Target, bacterial 7,8-dihydroneopterin aldolase: MTVFVRGLEVAAGIGVYDHEQGRLQRLVIDVTLEMTPAPIERLGDTINYETVAEAARAIVAEGHIGLVETFAERLALAMLKDARVRRCAVRIEKPGALGGEAVPGCELVLAR

Starting design, a 72-residue minibinder: SNLTAIWRRFLRFPDRPTEVVTLNEEQYQEGLAAFEEARRRGIEGVMAQIVVLAAKEGRLDASVVKVPNPDQ

The two are predicted to dock like this:
């Protein structure tokens, strides 16, 4: 079973430069989860868009993060806390960071 | 505890191919160390990191890469 979340936007304290401190920047996040097939044992055991969005918001709430890679790692590890998740791909873009047309970003794939 | 990690860094352009570097965990950890050194020198983060990591994979010669120094 595969879960896709595309274009999740958060406003996060992110970046290592002085001009990035004390303000929020838009991140665009795509998450792909590959899960073992298993019966749903209770209401609310399903991973969906809101599950991923809440995990991302929880990371924002923890405070300023220097690197987008750290955000991606924390989010992927949060998804993998569910033993049914075998593989998590987190792709994060930081639009506007370079001031031009290019959009920098990273992707982390964590797999069991 | 036994997670496999694969990192990609990229620059996405509206009308050009995306530039991508794929790293294993060892290359990623070496890249983080190089990035921290570049950050101490005031060099732009993601771009400098992409260049340094490409050099470690043998795609660029790190000795020919001039990293901008924002100290003027």
């Amino acid at each position: 079973m595969t879960v896709f979340v595309r274009g999740l936007e958060v406003a996060a304290g992110i970046g290592v430069y002085d001009h990035e401190q004390g303000r929020l920047q838009r991140l665009v996040i795509d998450v792909t989860l590959e899960m073992t097939p298993a019966p749903i044992e209770r209401l609310g055991d399903t991973i969906n868009y809101e599950t991923v969005a809440e995990a991302a918001r929880a990371i924002v709430a923890e405070g300023h993060i220097g690197l987008v890679e750290t955000f991606a790692e924390r989010l992927a590890l949060a998804m993998l806390k569910d033993a049914r998740v075998r593989r998590c791909a987190v792709r994060i873009e930081k639009p506007g960071a370079l001031g031009g047309e290019a959009v920098p970003g990273c992707e982390l794939v964590l797999a069991r | 505890s036994n997670l496999t990690a694969i990192w990609r860094r990229f620059l996405r352009f509206p009308d050009r191919p995306t530039e991508v570097v794929t790293l294993n965990e060892e290359q990623y950890q070496e890249g983080l160390a190089a990035f921290e050194e570049a950050r101490r020198r005031g060099i732009e983060g993601v771009m400098a990191q992409i260049v340094v990591l490409a050099a470690k994979e043998g795609r660029l010669d790190a000795s020919v890469v001039k990293v901008p120094n924002p100290d003027q």

The site centered on the target's strand from V103 to A111, flanked by R91 and E93, helical residues including E69, E73 and L80, and the loop bearing V16 and Y17. The binder's first strand paired with this target strand through backbone hydrogen bonds. All structures and binding effects were computational predictions, not measurements.

Edits refer to binder residues, and their contact partners to target residues. The parent was the best design at each stage.

## Variant 1: T4L/R8V

T4 and R8 made backbone hydrogen bonds to A111 and E107, respectively, and R8 also formed a salt bridge with E107. The variant's predicted affinity was far lower than the parent's. No reliable pose emerged. Losing the charge pair may have contributed, as valine cannot replace it.

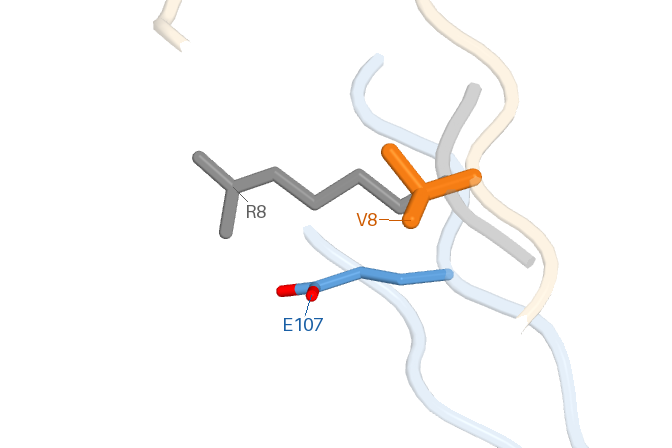
R8V near target E107, with the old side chain gray, the new one orange and target residues blue. Dashes in these pictures mark polar contacts in a single prediction; the text counts only contacts that most of the models share.

## Variant 2: R8H/R12T

R8 paired with E107, while R12 formed a salt bridge with E93, bonded to the V103 backbone and lay near the like-charged R91. The predicted consequence was weakened binding. The binder could not be placed with confidence, possibly because both shorter, largely neutral replacements gave up salt bridges.

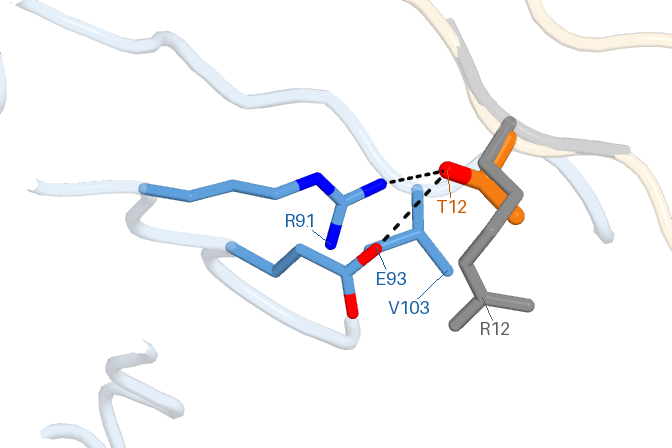
R12T with target R91, E93 and V103.

## Variant 3: L11F/R12P

L11 rested against P104, and R12 engaged E93 and V103. With these edits, modelled affinity decreased sharply relative to the parent. The binding mode was unresolved. Proline lacks an amide hydrogen and probably disrupted strand pairing, although F11 may also have contributed.

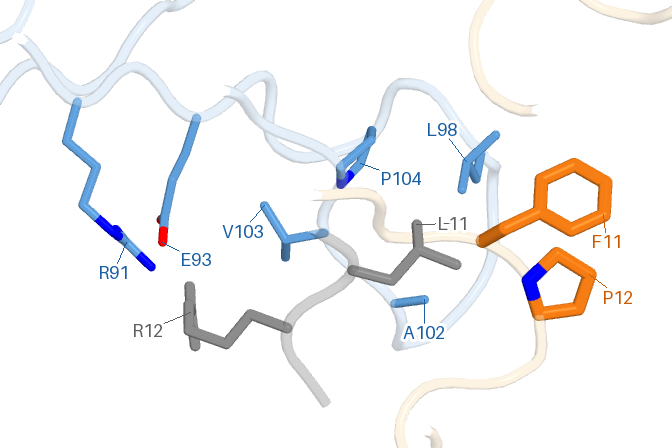
L11F/R12P laid onto the parent's pose, with target R91, E93, A102, V103 and P104.

## Variant 4: F10H/L32P

F10 lay against R91, E93, G105 and C106 and bonded to the G105 backbone, whereas L32 only grazed L67. Computed affinity went down. No dependable pose was found. Histidine offers less nonpolar surface, and proline could have distorted the binder's first helix.

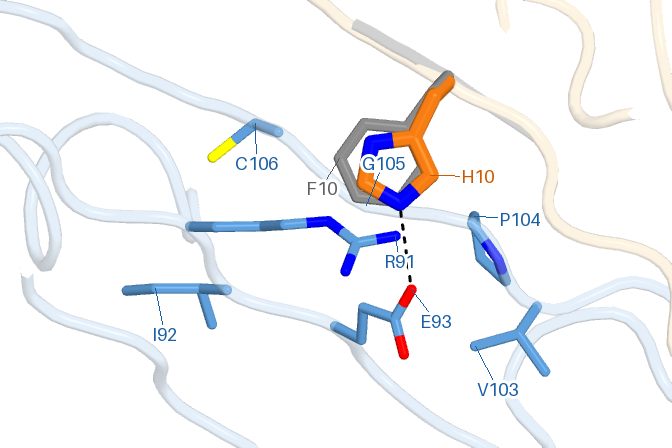
F10H with target R91, E93, G105 and C106.

## Variant 5: F10L/E44Y

F10 covered the patch from R91 to C106, and the backbone of loop residue E44 bonded to Y17. Predicted affinity was far below the parent's. Placement was again uncertain. Leucine may have fitted less well than a flat ring, but its effect was inseparable from that of Y44.

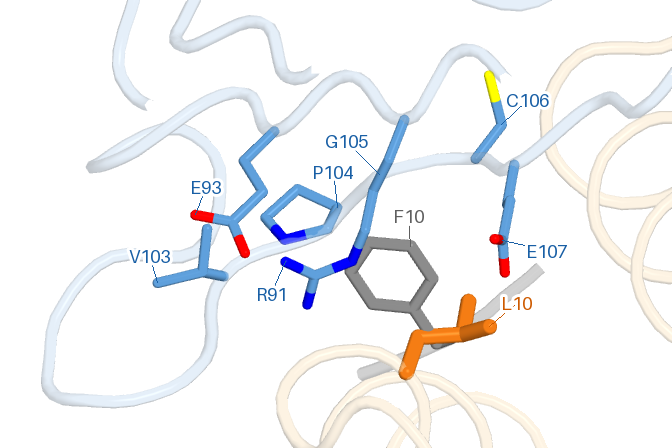
F10L with target R91, E93, G105 and C106.

## Variant 6: R9F/R39K

R9, on the strand, formed a salt bridge with E69, and helical R39 touched V16. The predicted consequence was greatly strengthened binding, and this variant became the parent. F9 contacted both E69 and C106, while K39 still touched V16. Burying a ring there may have been worth more than the charge pair.

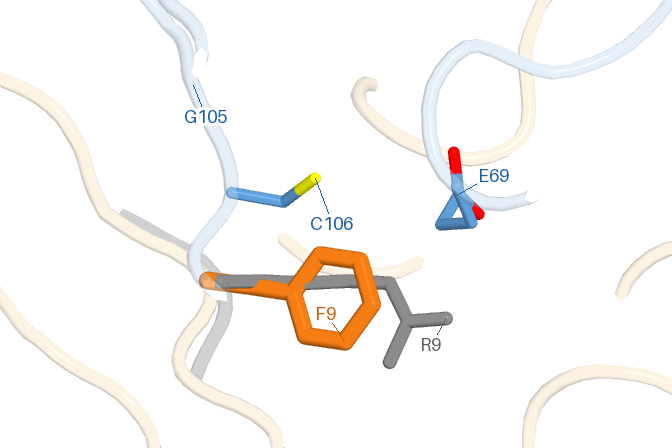
R9F with target E69, G105 and C106.

## Variant 7: L3M/R8F

L3, just before the strand, contacted L80 and R112, and R8 paired with E107. Modelled affinity decreased relative to the parent. M3 reached L80, L110 and A111. F8 kept the backbone bond and lay against E107 and V109, but this packing apparently did not repay the lost salt bridge.

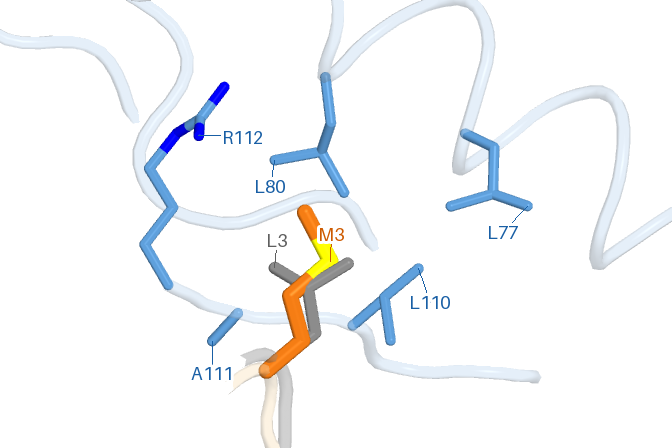
L3M with target L80, L110, A111 and R112.

## Variant 8: L11I/R12Q

L11 touched A102 and P104, and R12 sat between the opposite charges of E93 and R91. Computed affinity stayed about level, and the parent was kept. I11 retained P104, while Q12 hydrogen-bonded to both R91 and E93 and kept the V103 backbone bond. A neutral amide plausibly offset the lost salt bridge by removing repulsion from R91.

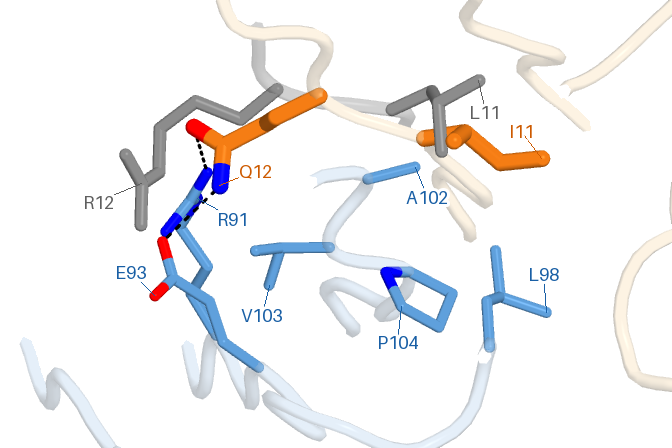
L11I/R12Q with target R91, E93, A102, V103 and P104.

## Variant 9: F9W/F10Y

F9 contacted E69 and C106, and F10 contacted R91, E93, G105 and C106. Predicted affinity was far lower than the parent's. W9 and Y10 added hydrogen bonds to E69 and E93, respectively, but Y10 lost C106. The larger, more polar rings may have fitted poorly despite those bonds.

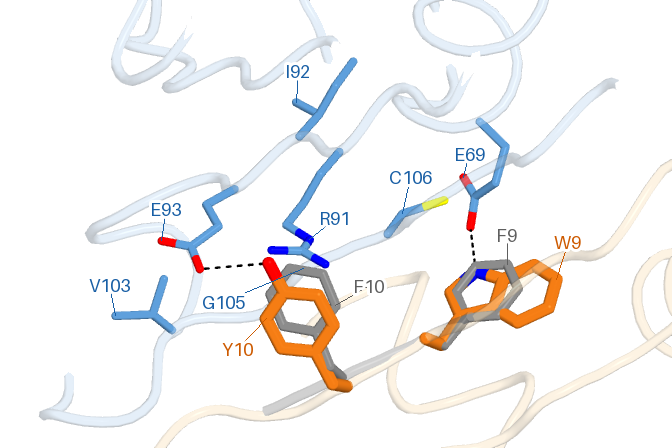
F9W/F10Y with target E69, R91, E93, G105 and C106.

## Variant 10: L3F/I6V

L3 touched L80 and R112, and I6 bonded to the V109 backbone. Binding was predicted to be preserved, and the parent stood. F3 extended its contacts to L77, L110 and A111, and V6 kept the backbone bond. The wider contact brought no evident gain, suggesting that this end of the interface was permissive.

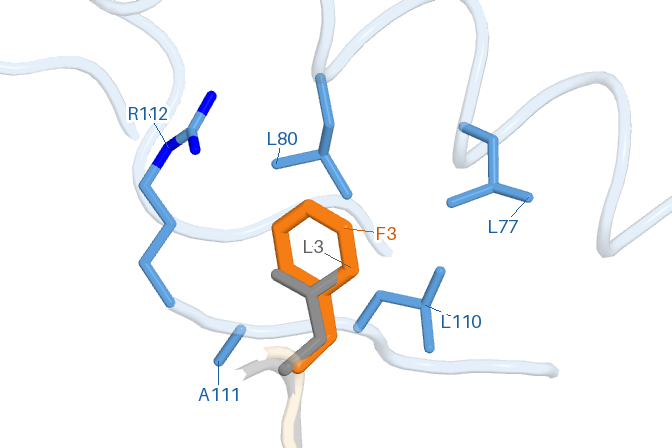
L3F with target L77, L80, L110, A111 and R112.

## Variant 11: R12N/L32V

R12 engaged E93 and V103 near R91, and L32 brushed L67. Modelled affinity fell relative to the parent. N12 bonded to E93 and the V103 backbone but, unlike glutamine, not to R91, while V32 had no lasting target contact. Asparagine may have been too short, or valine less suited to the helix.

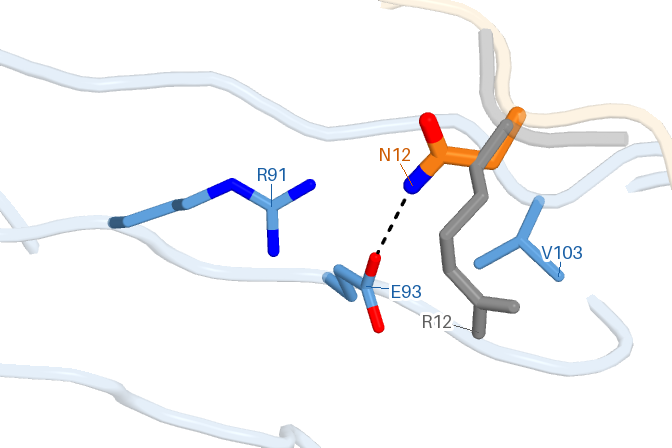
R12N with target R91, E93 and V103.

## Variant 12: K39R/M47V

K39 touched V16, and M47, in the second helix, lay against V68, P104, G105 and C106. Computed affinity was essentially flat, so neither edit was kept. R39 still touched V16, while V47 lost consistent contact. Methionine thus seemed dispensable, and the tolerated return to arginine pointed to R9F as the likelier source of the gain in variant 6.

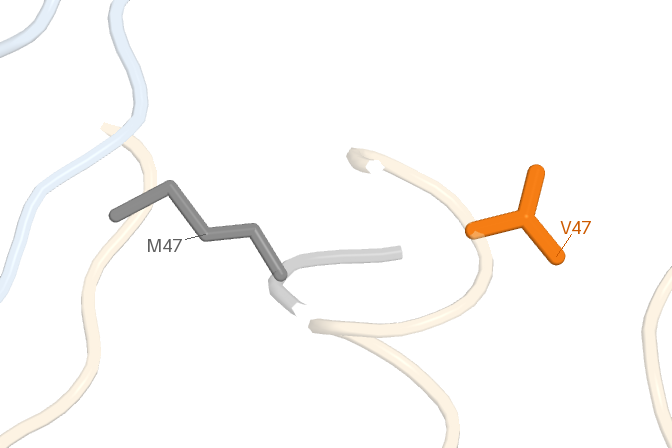
M47V, with the parent laid onto the new pose and no target residue close enough to draw.

## Variant 13: A5R/A48P

A5, on the strand, lightly touched L108, V109 and L110, and A48, in the second helix, had no persistent contact. Predicted affinity was higher, and this variant became the parent. R5 formed a salt bridge with E73 and lay against L110, while P48 contacted L67 and E69. Nearby, the V46 backbone bonded to Y17 in place of that of I43. Either edit could have helped by engaging more target surface.

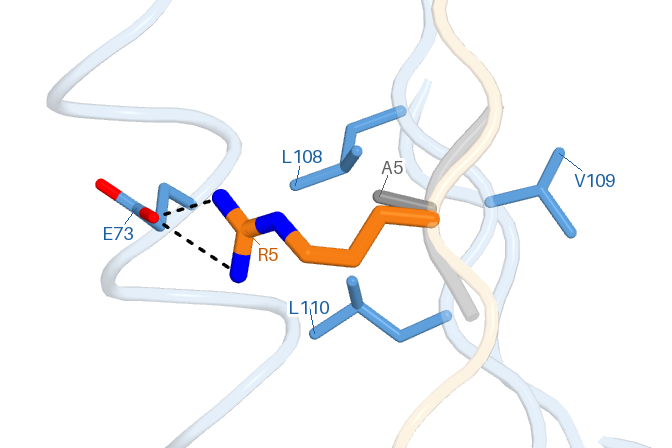
A5R with target E73, L108, V109 and L110.

## Variant 14: E25Q/V46T

E25, in the first helix, made no regular target contact, and loop residue V46 bonded through its backbone to Y17. The predicted consequence was much stronger binding, and both edits were carried forward. Q25 remained off the interface, T46 contacted P104, and binder E44 now touched Y17 and hydrogen-bonded to H19. The loop may have settled more favorably, although removing the charge at position 25 could also have mattered.

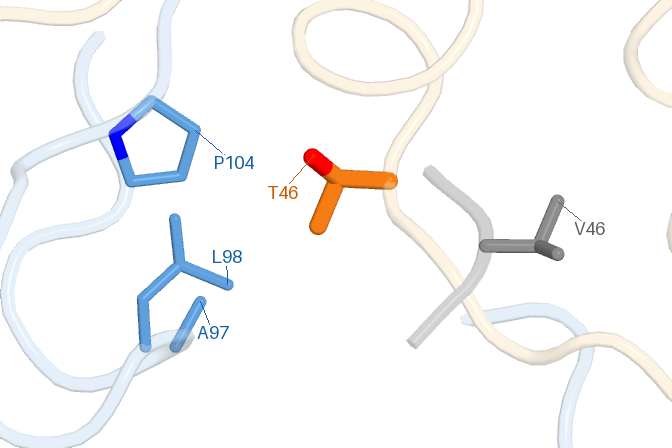
V46T, with the preceding parent laid onto the new pose, near target A97, L98 and P104.

## Variant 15: F10M/L11G

F10 contacted R91, E93, G105 and C106, and L11 rested on P104. Modelled affinity decreased steeply relative to the parent. M10 lost E93, and G11 only skimmed A102 and V103. Reduced packing and a more flexible strand were plausible causes.

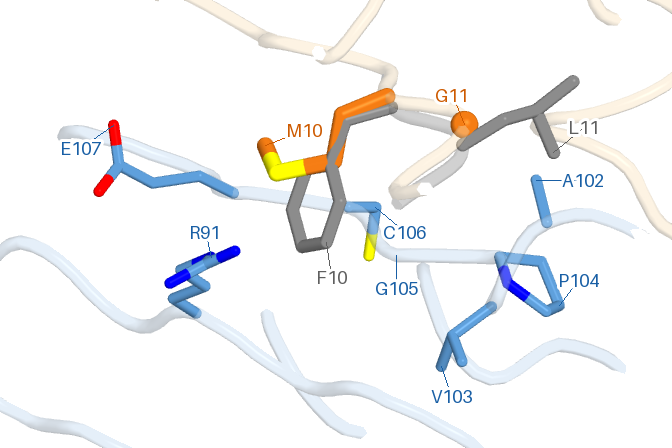
F10M/L11G with target R91, A102, V103, P104, G105 and C106.

## Variant 16: E44G/G45V

E44 touched Y17 and hydrogen-bonded to H19, and the G45 backbone bonded to Y17. Computed affinity was about unchanged, and the parent was retained. G44 only grazed Y17, V45 kept the backbone bond, binder F35 gained contact with Y17, and T46 left P104. The H19 and P104 contacts therefore seemed insufficient to explain the gain in variant 14.

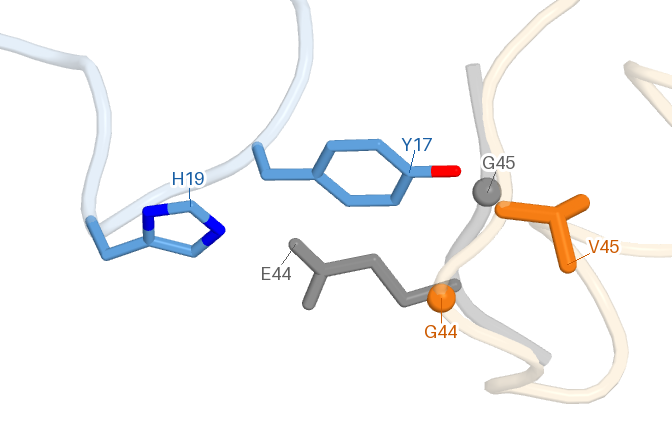
E44G/G45V with target Y17 and H19.

## Final design

Variant 14 was the best overall, carrying A5R/R9F/E25Q/R39K/V46T/A48P. Its interface was modelled with confidence, and its predicted binding was far stronger than the starting design's.

Final sequence: SNLTRIWRFFLRFPDRPTEVVTLNQEQYQEGLAAFEEAKRRGIEGTMPQIVVLAAKEGRLDASVVKVPNPDQ

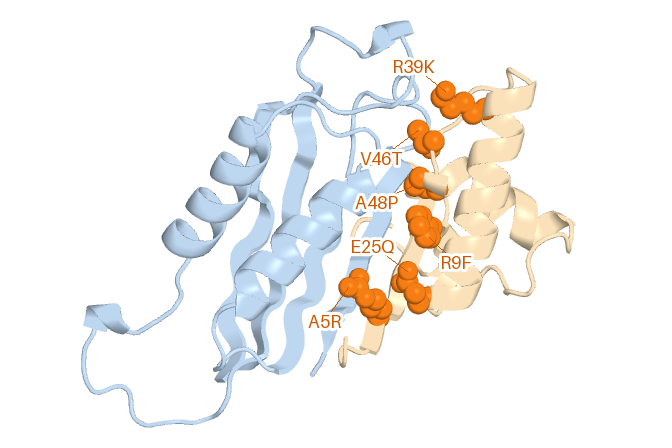
The final complex, with the target pale blue, the binder pale orange and side chains differing from the start as orange spheres.

## Preferences of the target

Because edits came in pairs, individual preferences remained inferences. The predictions favored an unbroken binder strand, with the backbones of positions 4, 6, 8, 10 and 12 bonded to target A111, V109, E107, G105 and V103. Along it, they favored arginines at 5 and 8 facing E73 and E107, phenylalanines at 9 and 10 around C106, and leucine or isoleucine at 11 against P104. Position 12 suited a long polar side chain, arginine or glutamine, reaching E93.

Beyond the strand, the favored design had P48 against P104 and G105, T46 in the loop near Y17, and a neutral Q25 away from the target. Positions 3, 39, 44, 45 and 47 tolerated at least some substitution.

The predictions argued against replacing R8 or F10, enlarging the rings at 9 and 10 together, shortening position 12 to threonine or asparagine, and placing proline or glycine in the pairing strand. Extra contacts or hydrogen bonds alone did not reliably raise predicted affinity.